The site on this target, an MGMT family protein from Actinomycetes, sets a mixed chemical problem. One target helix offers a greasy strip flanked by acidic side chains, while a second helix and the loop after it present small residues, a serine and a proline. A binder must cover the greasy surface, answer the negative charge and fit closely where the side chains are small. Every structure and every outcome here is a structure prediction model's opinion of the interface, not a laboratory measurement.

Target sequence, possibly one domain of a longer protein: MPDAAAELTIERVLCAVECIPIGRVVSYGDLAELVGTSARRVGAIMASAGPGVPWWRVVNASGRLPGHLVAEASRRWADEGTPAVDGRCVMSQARADLPRLAADHEARLAEWASPARDLTSSAVQ

Starting 90-residue minibinder: SDEDLTLLVALKRLYRKVKEEGRVSEDARKQLIAFYNGFMGRNPDADPELRRGFEALMAKGEQTAEEVLNFLDLFRREVERVLEEQARAQ

Folding the sequences together gives this model.
Amino acid sequence: MPDAAAELTIERVLCAVECIPIGRVVSYGDLAELVGTSARRVGAIMASAGPGVPWWRVVNASGRLPGHLVAEASRRWADEGTPAVDGRCVMSQARADLPRLAADHEARLAEWASPARDLTSSAVQ
Amino acid sequence: SDEDLTLLVALKRLYRKVKEEGRVSEDARKQLIAFYNGFMGRNPDADPELRRGFEALMAKGEQTAEEVLNFLDLFRREVERVLEEQARAQ
């Protein structure tokens, strides 16, 4: 049986990433603080599930991503109007409003009322 | 593993997206391929039915939402089976 507590943490991280506004970014540490987990844990989740969320909106504290992702991330940043220079987000300008993100995150989690244990099931009736 | 549990969550999210949209976007298609490759890389001994299902799906030039949803059900079940085996083996 999957570990329900671990699954919930993963859901909370991915949900928070989906709440990051277009044109904004956060750090792994920002997400870790928001969700109540470690930055290392956030990084591991992003490595596995990143393709399913706006992964280019999650960067390290310096505004960077791993080198192999920089070309695509730079394209996404340009498309979204994210402040970036030379493959790095300008964090002083690009960082999301964290209190607003926390509020949007909580609202989105409330919509996700039931755990999704079955791919054919919906939490919505 | 943590990676496979995270994948299970990601697959459930992709299923919902495809079902709600009623079509397979290029983004959804890229996600499916990335998730499949990641899983098979970690689990080369996964049920051959999964590999055959993926190859049959991708052999078509276009995929319908129904075809992708059916494959995602197969994929989810295999991920769940692998997670159960991992839990028993620890």
């Amino acid at each position: 049986m999957p570990d329900a507590a671990a699954e919930l943490t993963i859901e909370r991280v991915l949900c928070a990433v989906e709440c990051i506004p277009i044109g904004r970014v956060v750090s792994y540490g920002d997400l870790a603080e928001l969700v109540g987990t470690s930055a290392r844990r956030v990084g591991a989740i992003m490595a596995s599930a990143g393709p399913g969320v706006p992964w280019w909106r999650v960067v390290n504290a310096s505004g960077r991503l791993p080198g192999h992702l920089v070309a695509e991330a730079s394209r996404r940043w340009a498309d979204e109007g994210t402040p970036a220079v030379d493959g790095r987000c300008v964090m002083s300008q690009a960082r999301a409003d964290l209190p607003r993100l926390a509020a949007d995150h909580e609202a989105r989690l409330a919509e996700w009322a039931s755990p999704a244990r079955d791919l054919t099931s919906s939490a919505v009736q | 593993s943590d990676e496979d549990l995270t994948l299970l969550v990601a697959l459930k999210r992709l299923y919902r997206k495809v079902k709600e949209e009623g079509r397979v976007s290029e983004d959804a298609r890229k996600q499916l391929i990335a998730f499949y490759n990641g899983f098979m890389g970690r689990n080369p001994d996964a049920d051959p039915e999964l590999r055959r299902g993926f190859e049959a799906l991708m052999a078509k030039g276009e995929q319908t939402a129904e075809e992708v949803l059916n494959f995602l059900d197969l994929f989810r079940r295999e991920v769940e089976r692998v997670l159960e085996e991992q839990a028993r083996a620890q």

On the target, Ile10 and Leu14 form the greasy strip, with Glu7, Glu11 and Glu18 supplying the charge. Ala44, Ile45, Ser48 and Ala49 line the second helix, and Pro51 and Gly52 follow. The binder meets them mostly with helix 1. Its Leu5, Thr6 and Val9 lie along the greasy strip, Lys12 and Arg13 form salt bridges with the glutamates, and the backbone of Glu3 hydrogen-bonds to target Ser48. From helix 2, Gln31, Ala34 and Phe35 cover target Pro51. Each variant below changes the working design, meaning the best design so far.

## Variant 1: Lys19Glu

Lys19 sits late in binder helix 1, where it makes only slight contact with target Thr120. The substitution reverses its charge. The variant scores level with the working design, which is kept. Glu19 has no consistent target contact, and binder Tyr15 also loses its contact with Thr120. Charge probably matters little here because no charged target partner is engaged.

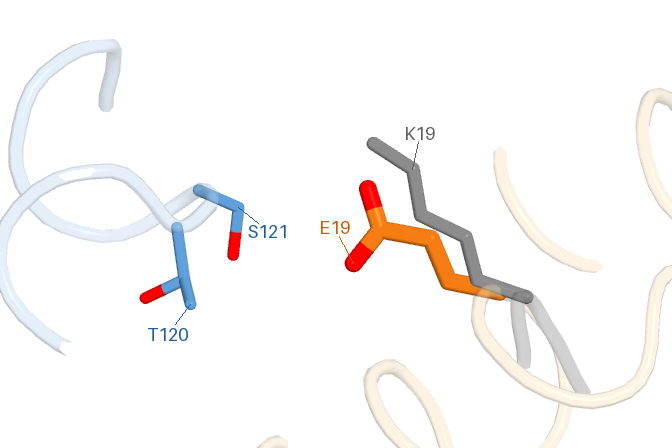
Lys19Glu, with the old side chain in gray, the new one in orange and target Thr120 and Ser121 in blue. Each close-up shows one of several predicted models, with close polar atoms joined by dashes; the text follows the consensus of the predictions, so the two can differ.

## Variant 2: Leu11Tyr

Leu11, in the middle of binder helix 1, has no consistent contact with the target. The substitution brings in a larger, aromatic side chain with a hydroxyl group. The modelled interface deteriorates sharply, and the working design is unchanged. Tyr11 is not placed with confidence, so the contacts do not explain the loss; the added bulk may be hard to accommodate.

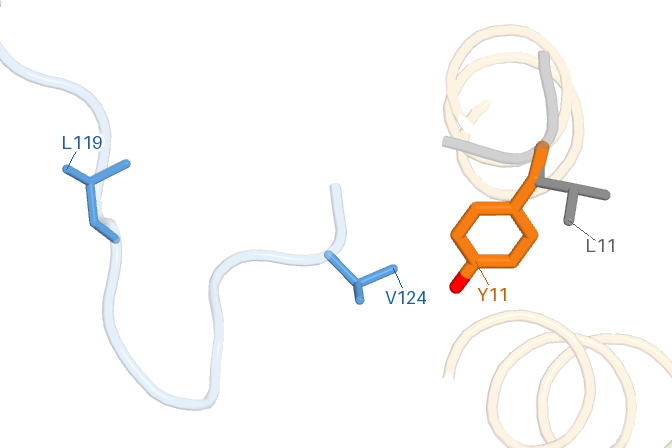
Leu11Tyr, shown near target Leu119 and Val124.

## Variant 3: Glu84Asp

Glu84 lies on binder helix 4 and has no consistent target contact. Aspartate keeps the negative charge on a shorter side chain. The substitution is predicted to be harmless, with no gain to carry forward. Asp84 grazes target Pro2, while Tyr15 loses its contact with Thr120. The like-for-like charge probably explains why so little changes.

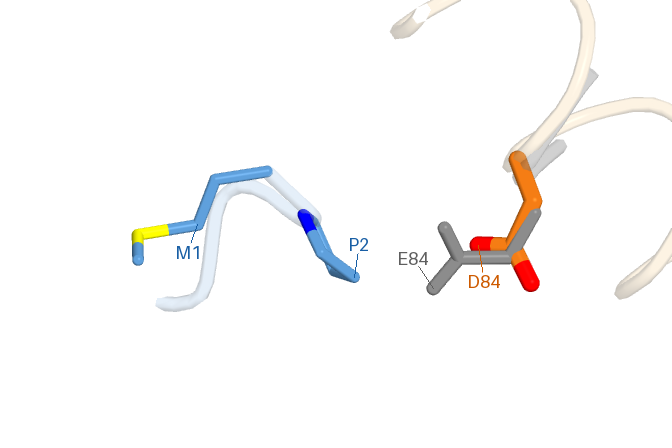
Glu84Asp, shown beside target Met1 and Pro2.

## Variant 4: Asn37Tyr

Asn37 is on binder helix 2, away from any consistent target contact. The substitution replaces a small polar side chain with a large aromatic one. The variant scores about the same as the working design, which stays in place. Tyr37 finds no consistent target contact either, so the added aromatic surface probably has nothing on the target to cover.

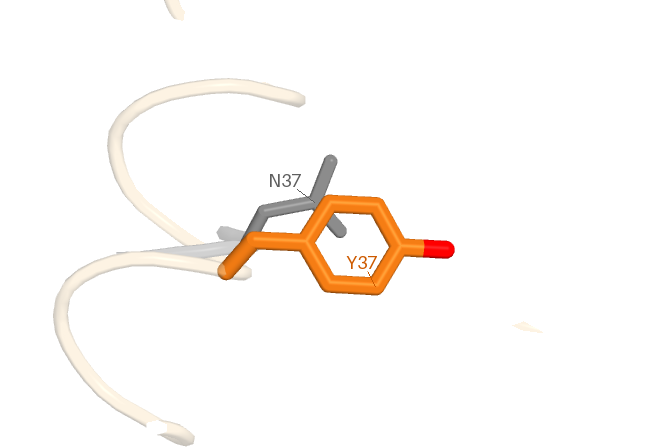
Asn37Tyr, at a position with no target residue close enough to be drawn.

## Variant 5: Arg16Trp

Arg16, on binder helix 1, lies against target Trp112. The substitution exchanges a long, positively charged side chain for a bulky aromatic one. The variant scores below the working design and is not carried forward. Trp16 settles instead against target Ala116, Arg117 and Leu119, and its side chain hydrogen-bonds to the backbone of Arg117. Tyr15 loses Thr120. The new contacts outnumber the old, so they do not explain the decline.

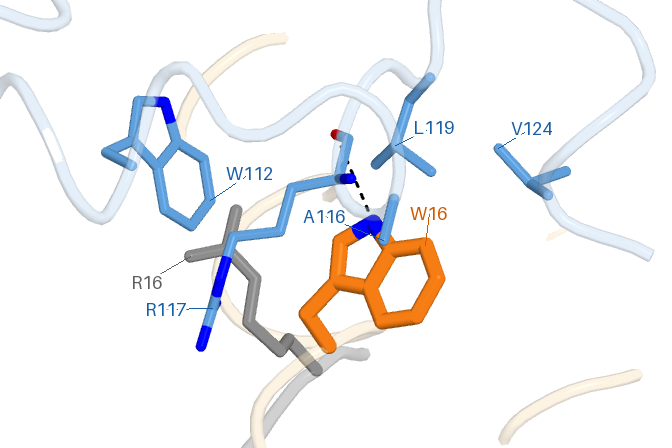
Arg16Trp, shown with target Trp112, Ala116, Arg117, Leu119 and Val124.

## Variant 6: Lys12Arg

Lys12, on binder helix 1, forms a salt bridge with target Glu7. Arginine preserves the positive charge. The variant is predicted to bind about as tightly as the working design, which remains the reference. Arg12 keeps the salt bridge with Glu7, though Tyr15 loses its contact with Thr120. Either basic side chain appears able to answer this glutamate.

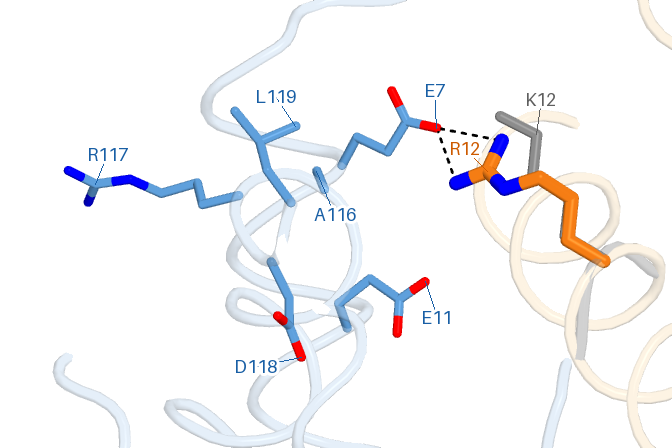
Lys12Arg, shown with target Glu7, Glu11, Ala116, Arg117, Asp118 and Leu119.

## Variant 7: Arg13Tyr with Asp73Trp

Arg13, on binder helix 1, bridges target Glu11 and Glu18 and lies against Leu14. Asp73, on binder helix 4, only brushes target Leu119. Both become aromatic in this variant. The pair is predicted to bind far more weakly, and the working design stands. Neither new side chain is placed with confidence. Tyrosine cannot replace arginine's positive charge, which may contribute, but the two substitutions cannot be separated here.

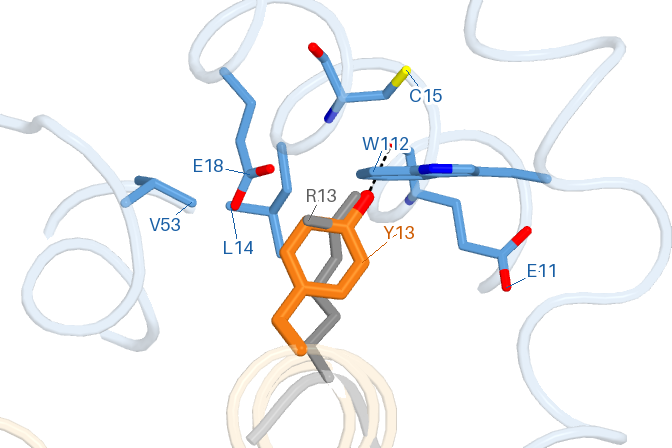
Arg13Tyr, shown with target Glu11, Leu14, Cys15, Glu18, Val53 and Trp112.

## Variant 8: Arg13Lys with Arg76Asn

Arg13 again starts with its salt bridges to target Glu11 and Glu18 and its contact with Leu14. Arg76, on binder helix 4, touches target Leu119 only lightly. Here Arg13 becomes lysine, keeping its charge, and Arg76 becomes asparagine, losing it. The modelled interface deteriorates, so neither substitution is kept. Lys13 and Asn76 both lack a confident placement. The contacts therefore do not show which one is responsible, or whether both are.

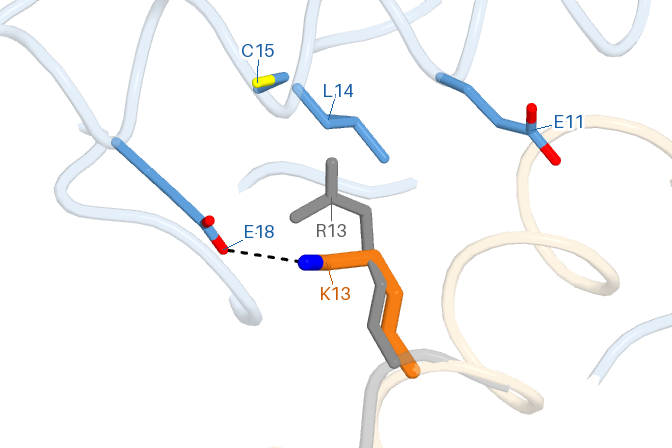
Arg13Lys, shown with target Glu11, Leu14, Cys15 and Glu18.

## Variant 9: Tyr15Trp

Tyr15, on binder helix 1, rests against target Leu119 and Thr120. Tryptophan is larger but still aromatic. The substitution is predicted to be harmless, and the working design is retained. Trp15 has no consistent target contact, so the original touches on Leu119 and Thr120 seem to contribute little to the predicted binding.

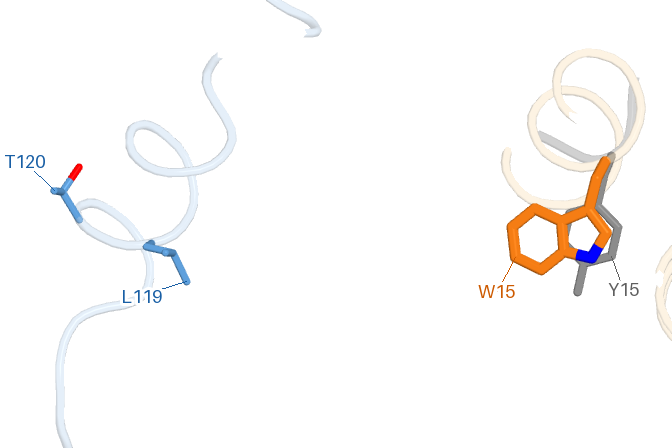
Tyr15Trp, shown beside target Leu119 and Thr120.

## Variant 10: Arg13Gln

This variant changes Arg13 alone, removing its charge while leaving a polar side chain. The arginine's partners are target Glu11 and Glu18, by salt bridge, and Leu14. Glutamine is predicted to be harmful, and Arg13 remains in the working design. Gln13 is not placed with confidence. Being neutral, it cannot form salt bridges with the two glutamates, which is a likely reason for the loss.

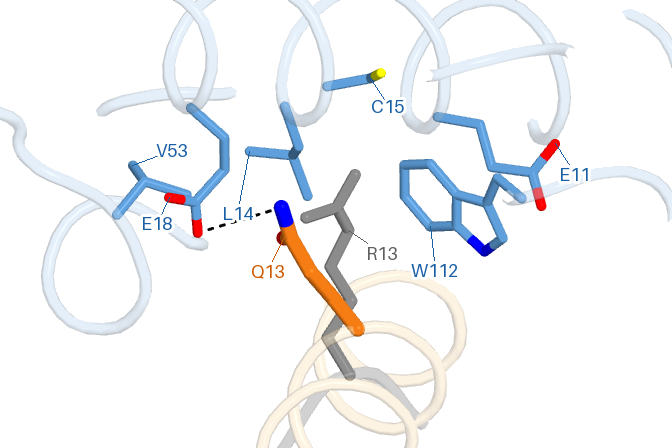
Arg13Gln, shown with target Glu11, Leu14, Cys15, Glu18, Val53 and Trp112.

## Variant 11: Arg16Tyr

Arg16 starts against target Trp112, and this substitution offers an aromatic side chain smaller than tryptophan. The variant is predicted to bind more weakly than the working design, which does not change. Tyr16 has no consistent target contact, Tyr15 loses Thr120, and the binder's whole pose shifts. Losing the arginine's charge may matter, as it could for tryptophan at this position, but the shifted pose makes the cause uncertain.

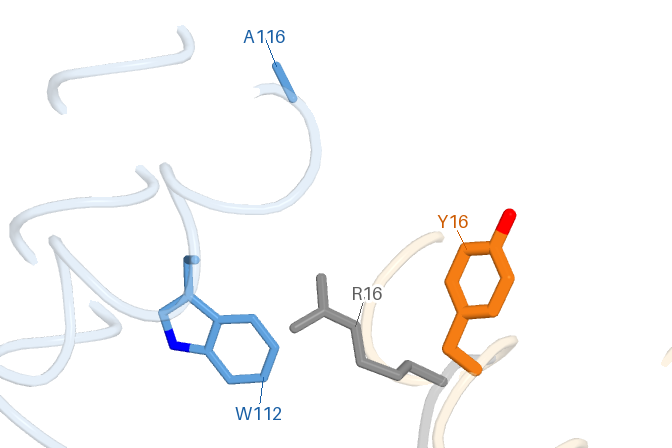
Arg16Tyr, shown with target Trp112 and Ala116.

## Variant 12: Asp2Ile

Asp2 sits at the start of binder helix 1 without a consistent target contact. The substitution replaces its negative charge with a greasy, branched side chain. The modelled interface improves, and Asp2Ile enters the working design. Ile2 now lies against target Ile10, although Tyr15 loses Thr120. Greasy surface meeting greasy surface is the probable benefit.

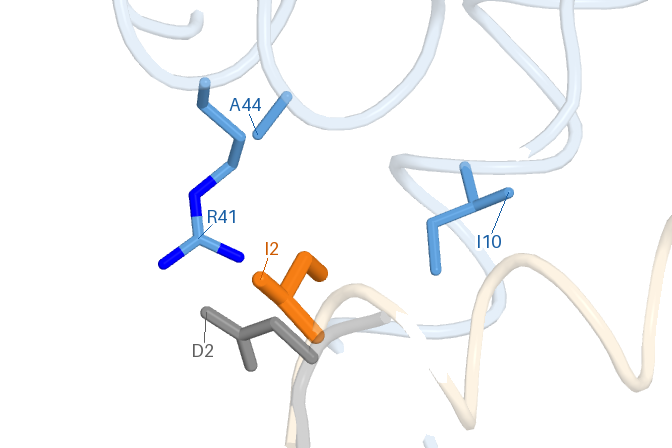
Asp2Ile, shown with target Ile10, Arg41 and Ala44.

## Variant 13: Glu3Leu with Lys12Arg

Glu3, near the start of binder helix 1, reaches target Ser48 through a backbone hydrogen bond. Lys12 holds its salt bridge with target Glu7. The variant makes residue 3 greasy and keeps residue 12 basic. It scores above the working design, and both substitutions are carried forward. Leu3 keeps the backbone hydrogen bond and adds contacts with Ala44 and Ser48, while Arg12 keeps the salt bridge. Elsewhere, Leu5 gains Pro2 and the backbone of Leu7 gains a hydrogen bond to Ser48. Lys12Arg alone was neutral in an earlier background, so Leu3 is the likelier source of the gain, though this pair does not prove it.

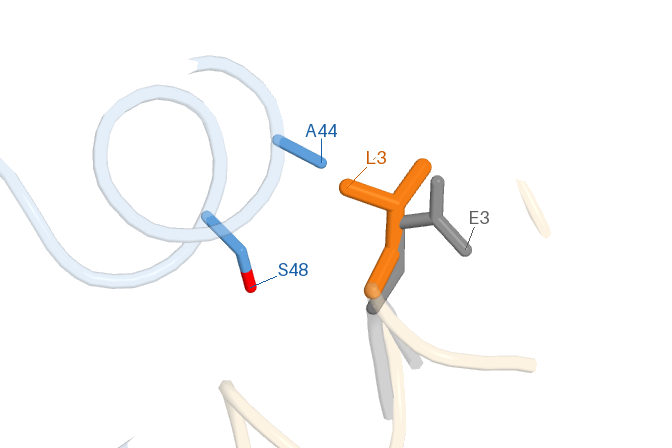
Glu3Leu, shown with target Ala44 and Ser48.

## Variant 14: Leu7Val with Arg16Leu

Leu7, on binder helix 1, contributes a backbone hydrogen bond to target Ser48. Arg16 now makes only marginal contact with target Trp112. The variant shortens the first side chain and makes the second greasy. It scores far below the working design, which is left as it was. Val7 merely grazes Ser48, without the hydrogen bond, and Leu16 moves against Thr120. Leu3 loses its contact with Ser48, and Arg13 its salt bridge with Glu11. These losses fit the decline, but they cannot be assigned to either substitution.

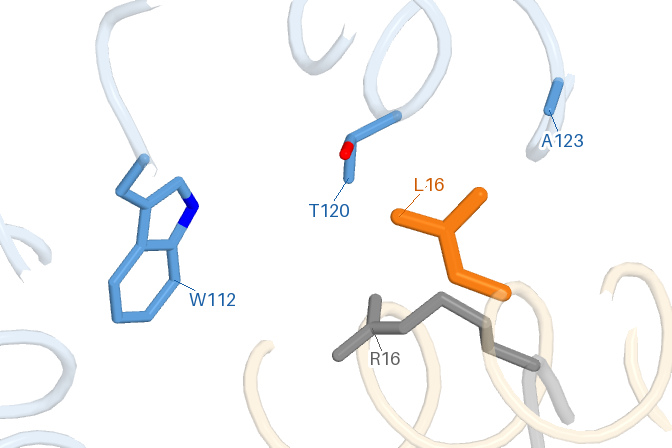
Arg16Leu, shown with target Trp112, Thr120 and Ala123.

## Variant 15: Leu3Glu with Lys17Glu

Leu3 touches target Ala44 and Ser48 and keeps its backbone hydrogen bond to Ser48. Lys17, further along binder helix 1, has no consistent target contact. Both become glutamate. The pair is predicted to be strongly harmful, and Leu3 and Lys17 are retained. Neither glutamate is placed with confidence. A charged side chain is a poor match for Ala44, which may be part of the reason, but Lys17Glu could also contribute.

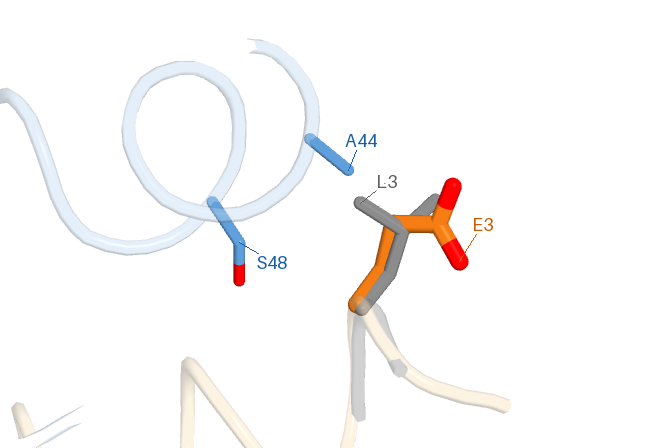
Leu3Glu, laid onto the earlier design's pose beside target Ala44 and Ser48.

## Variant 16: Val9Ala

Val9, on the target-facing side of binder helix 1, lies against target Glu7, Ile10 and Glu11. Alanine is also nonpolar but smaller. The variant is predicted to bind far more weakly, so Val9 stays. Ala9 makes only faint contact with Ile10, Glu11 and Leu14. The smaller side chain probably covers too little of the greasy strip.

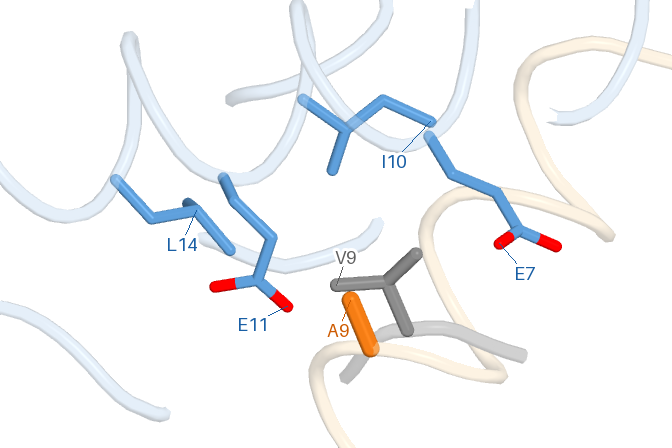
Val9Ala, shown with target Glu7, Ile10, Glu11 and Leu14.

## Variant 17: Leu3Asp with Ala10Gly

Leu3 again begins against target Ala44 and Ser48, with its backbone hydrogen bond to Ser48. Ala10, on the same binder helix, lies against target Ala49. The variant puts a charge at residue 3 and removes the side chain carbon at residue 10. The modelled interface deteriorates badly, and the working design is untouched. Asp3 still hydrogen-bonds to Ser48, but its contact with Ala44 is gone, and Gly10 only skims Ala49. Ile2 also loses Ile10, and Leu7 its backbone hydrogen bond. Lost greasy contact is a plausible cause, with the share of each substitution unknown.

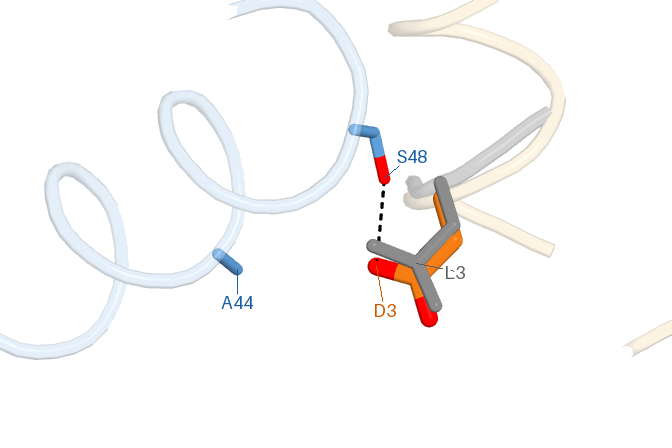
Leu3Asp, shown with target Ala44 and Ser48.

## Variant 18: Thr6Ala

Thr6, on binder helix 1, lies against target Ile10, Ile45, Ser48 and Ala49. Alanine is smaller and lacks the hydroxyl group. The variant scores above the working design and replaces it. Ala6 keeps its contacts with Ile10 and Ile45 but gives up those with Ser48 and Ala49. The gain therefore does not come from more contacts; removing a polar group beside two isoleucines may help.

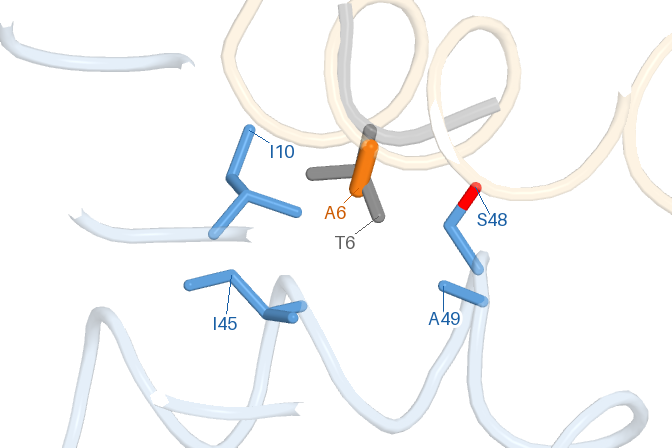
Thr6Ala, shown with target Ile10, Ile45, Ser48 and Ala49.

## The best design

The best design overall combines Asp2Ile, Glu3Leu, Thr6Ala and Lys12Arg. It scores far above the starting design, and its modelled interface is confident. Whether it binds in reality is unknown.

Sequence of the best design: SILDLALLVALRRLYRKVKEEGRVSEDARKQLIAFYNGFMGRNPDADPELRRGFEALMAKGEQTAEEVLNFLDLFRREVERVLEEQARAQ

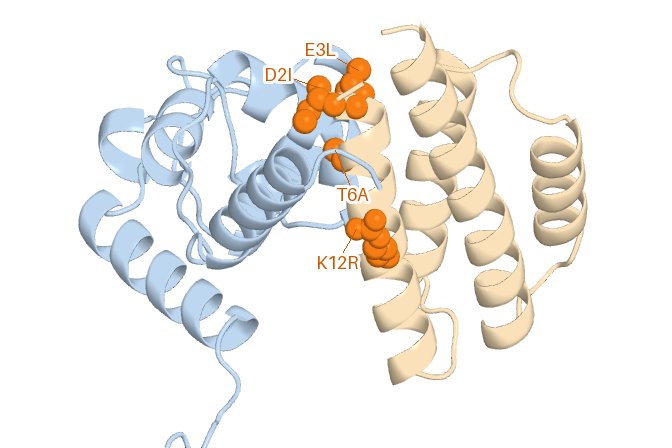
The whole complex, with the target in pale blue, the binder in pale orange and the side chains that differ from the start as orange spheres.

## What this target wants from a binder

The predictions favor a helix whose first turns are greasy and whose later turns are basic. At position 2, isoleucine suits target Ile10 better than aspartate does. At position 3, leucine fits beside Ala44 and Ser48; both returns to an acidic residue score far lower, though each came with a second substitution. Position 6 favors a small, nonpolar alanine, while position 9 needs more bulk than alanine provides, and valine supplies it.

Position 12 calls for a positive charge facing Glu7, and lysine or arginine will do. Position 13 favors arginine facing Glu11 and Glu18. Glutamine alone is predicted to be harmful there; tyrosine and lysine also appear in weaker variants, but with partners that blur their effect. Arginine is also the best choice tried at position 16, although the contacts do not explain why.

The predictions advise against tyrosine at position 11, and against acidic residues at position 3. Leu7 and Ala10 are best left alone, since the variants that change them fare badly, though neither was changed by itself. The substitutions tried at positions 15, 19, 37 and 84 make little difference, so effort is better spent on the face of helix 1 that meets the target. Gln31, Ala34 and Phe35 cover Pro51 in the best design, but their own preferences remain untested.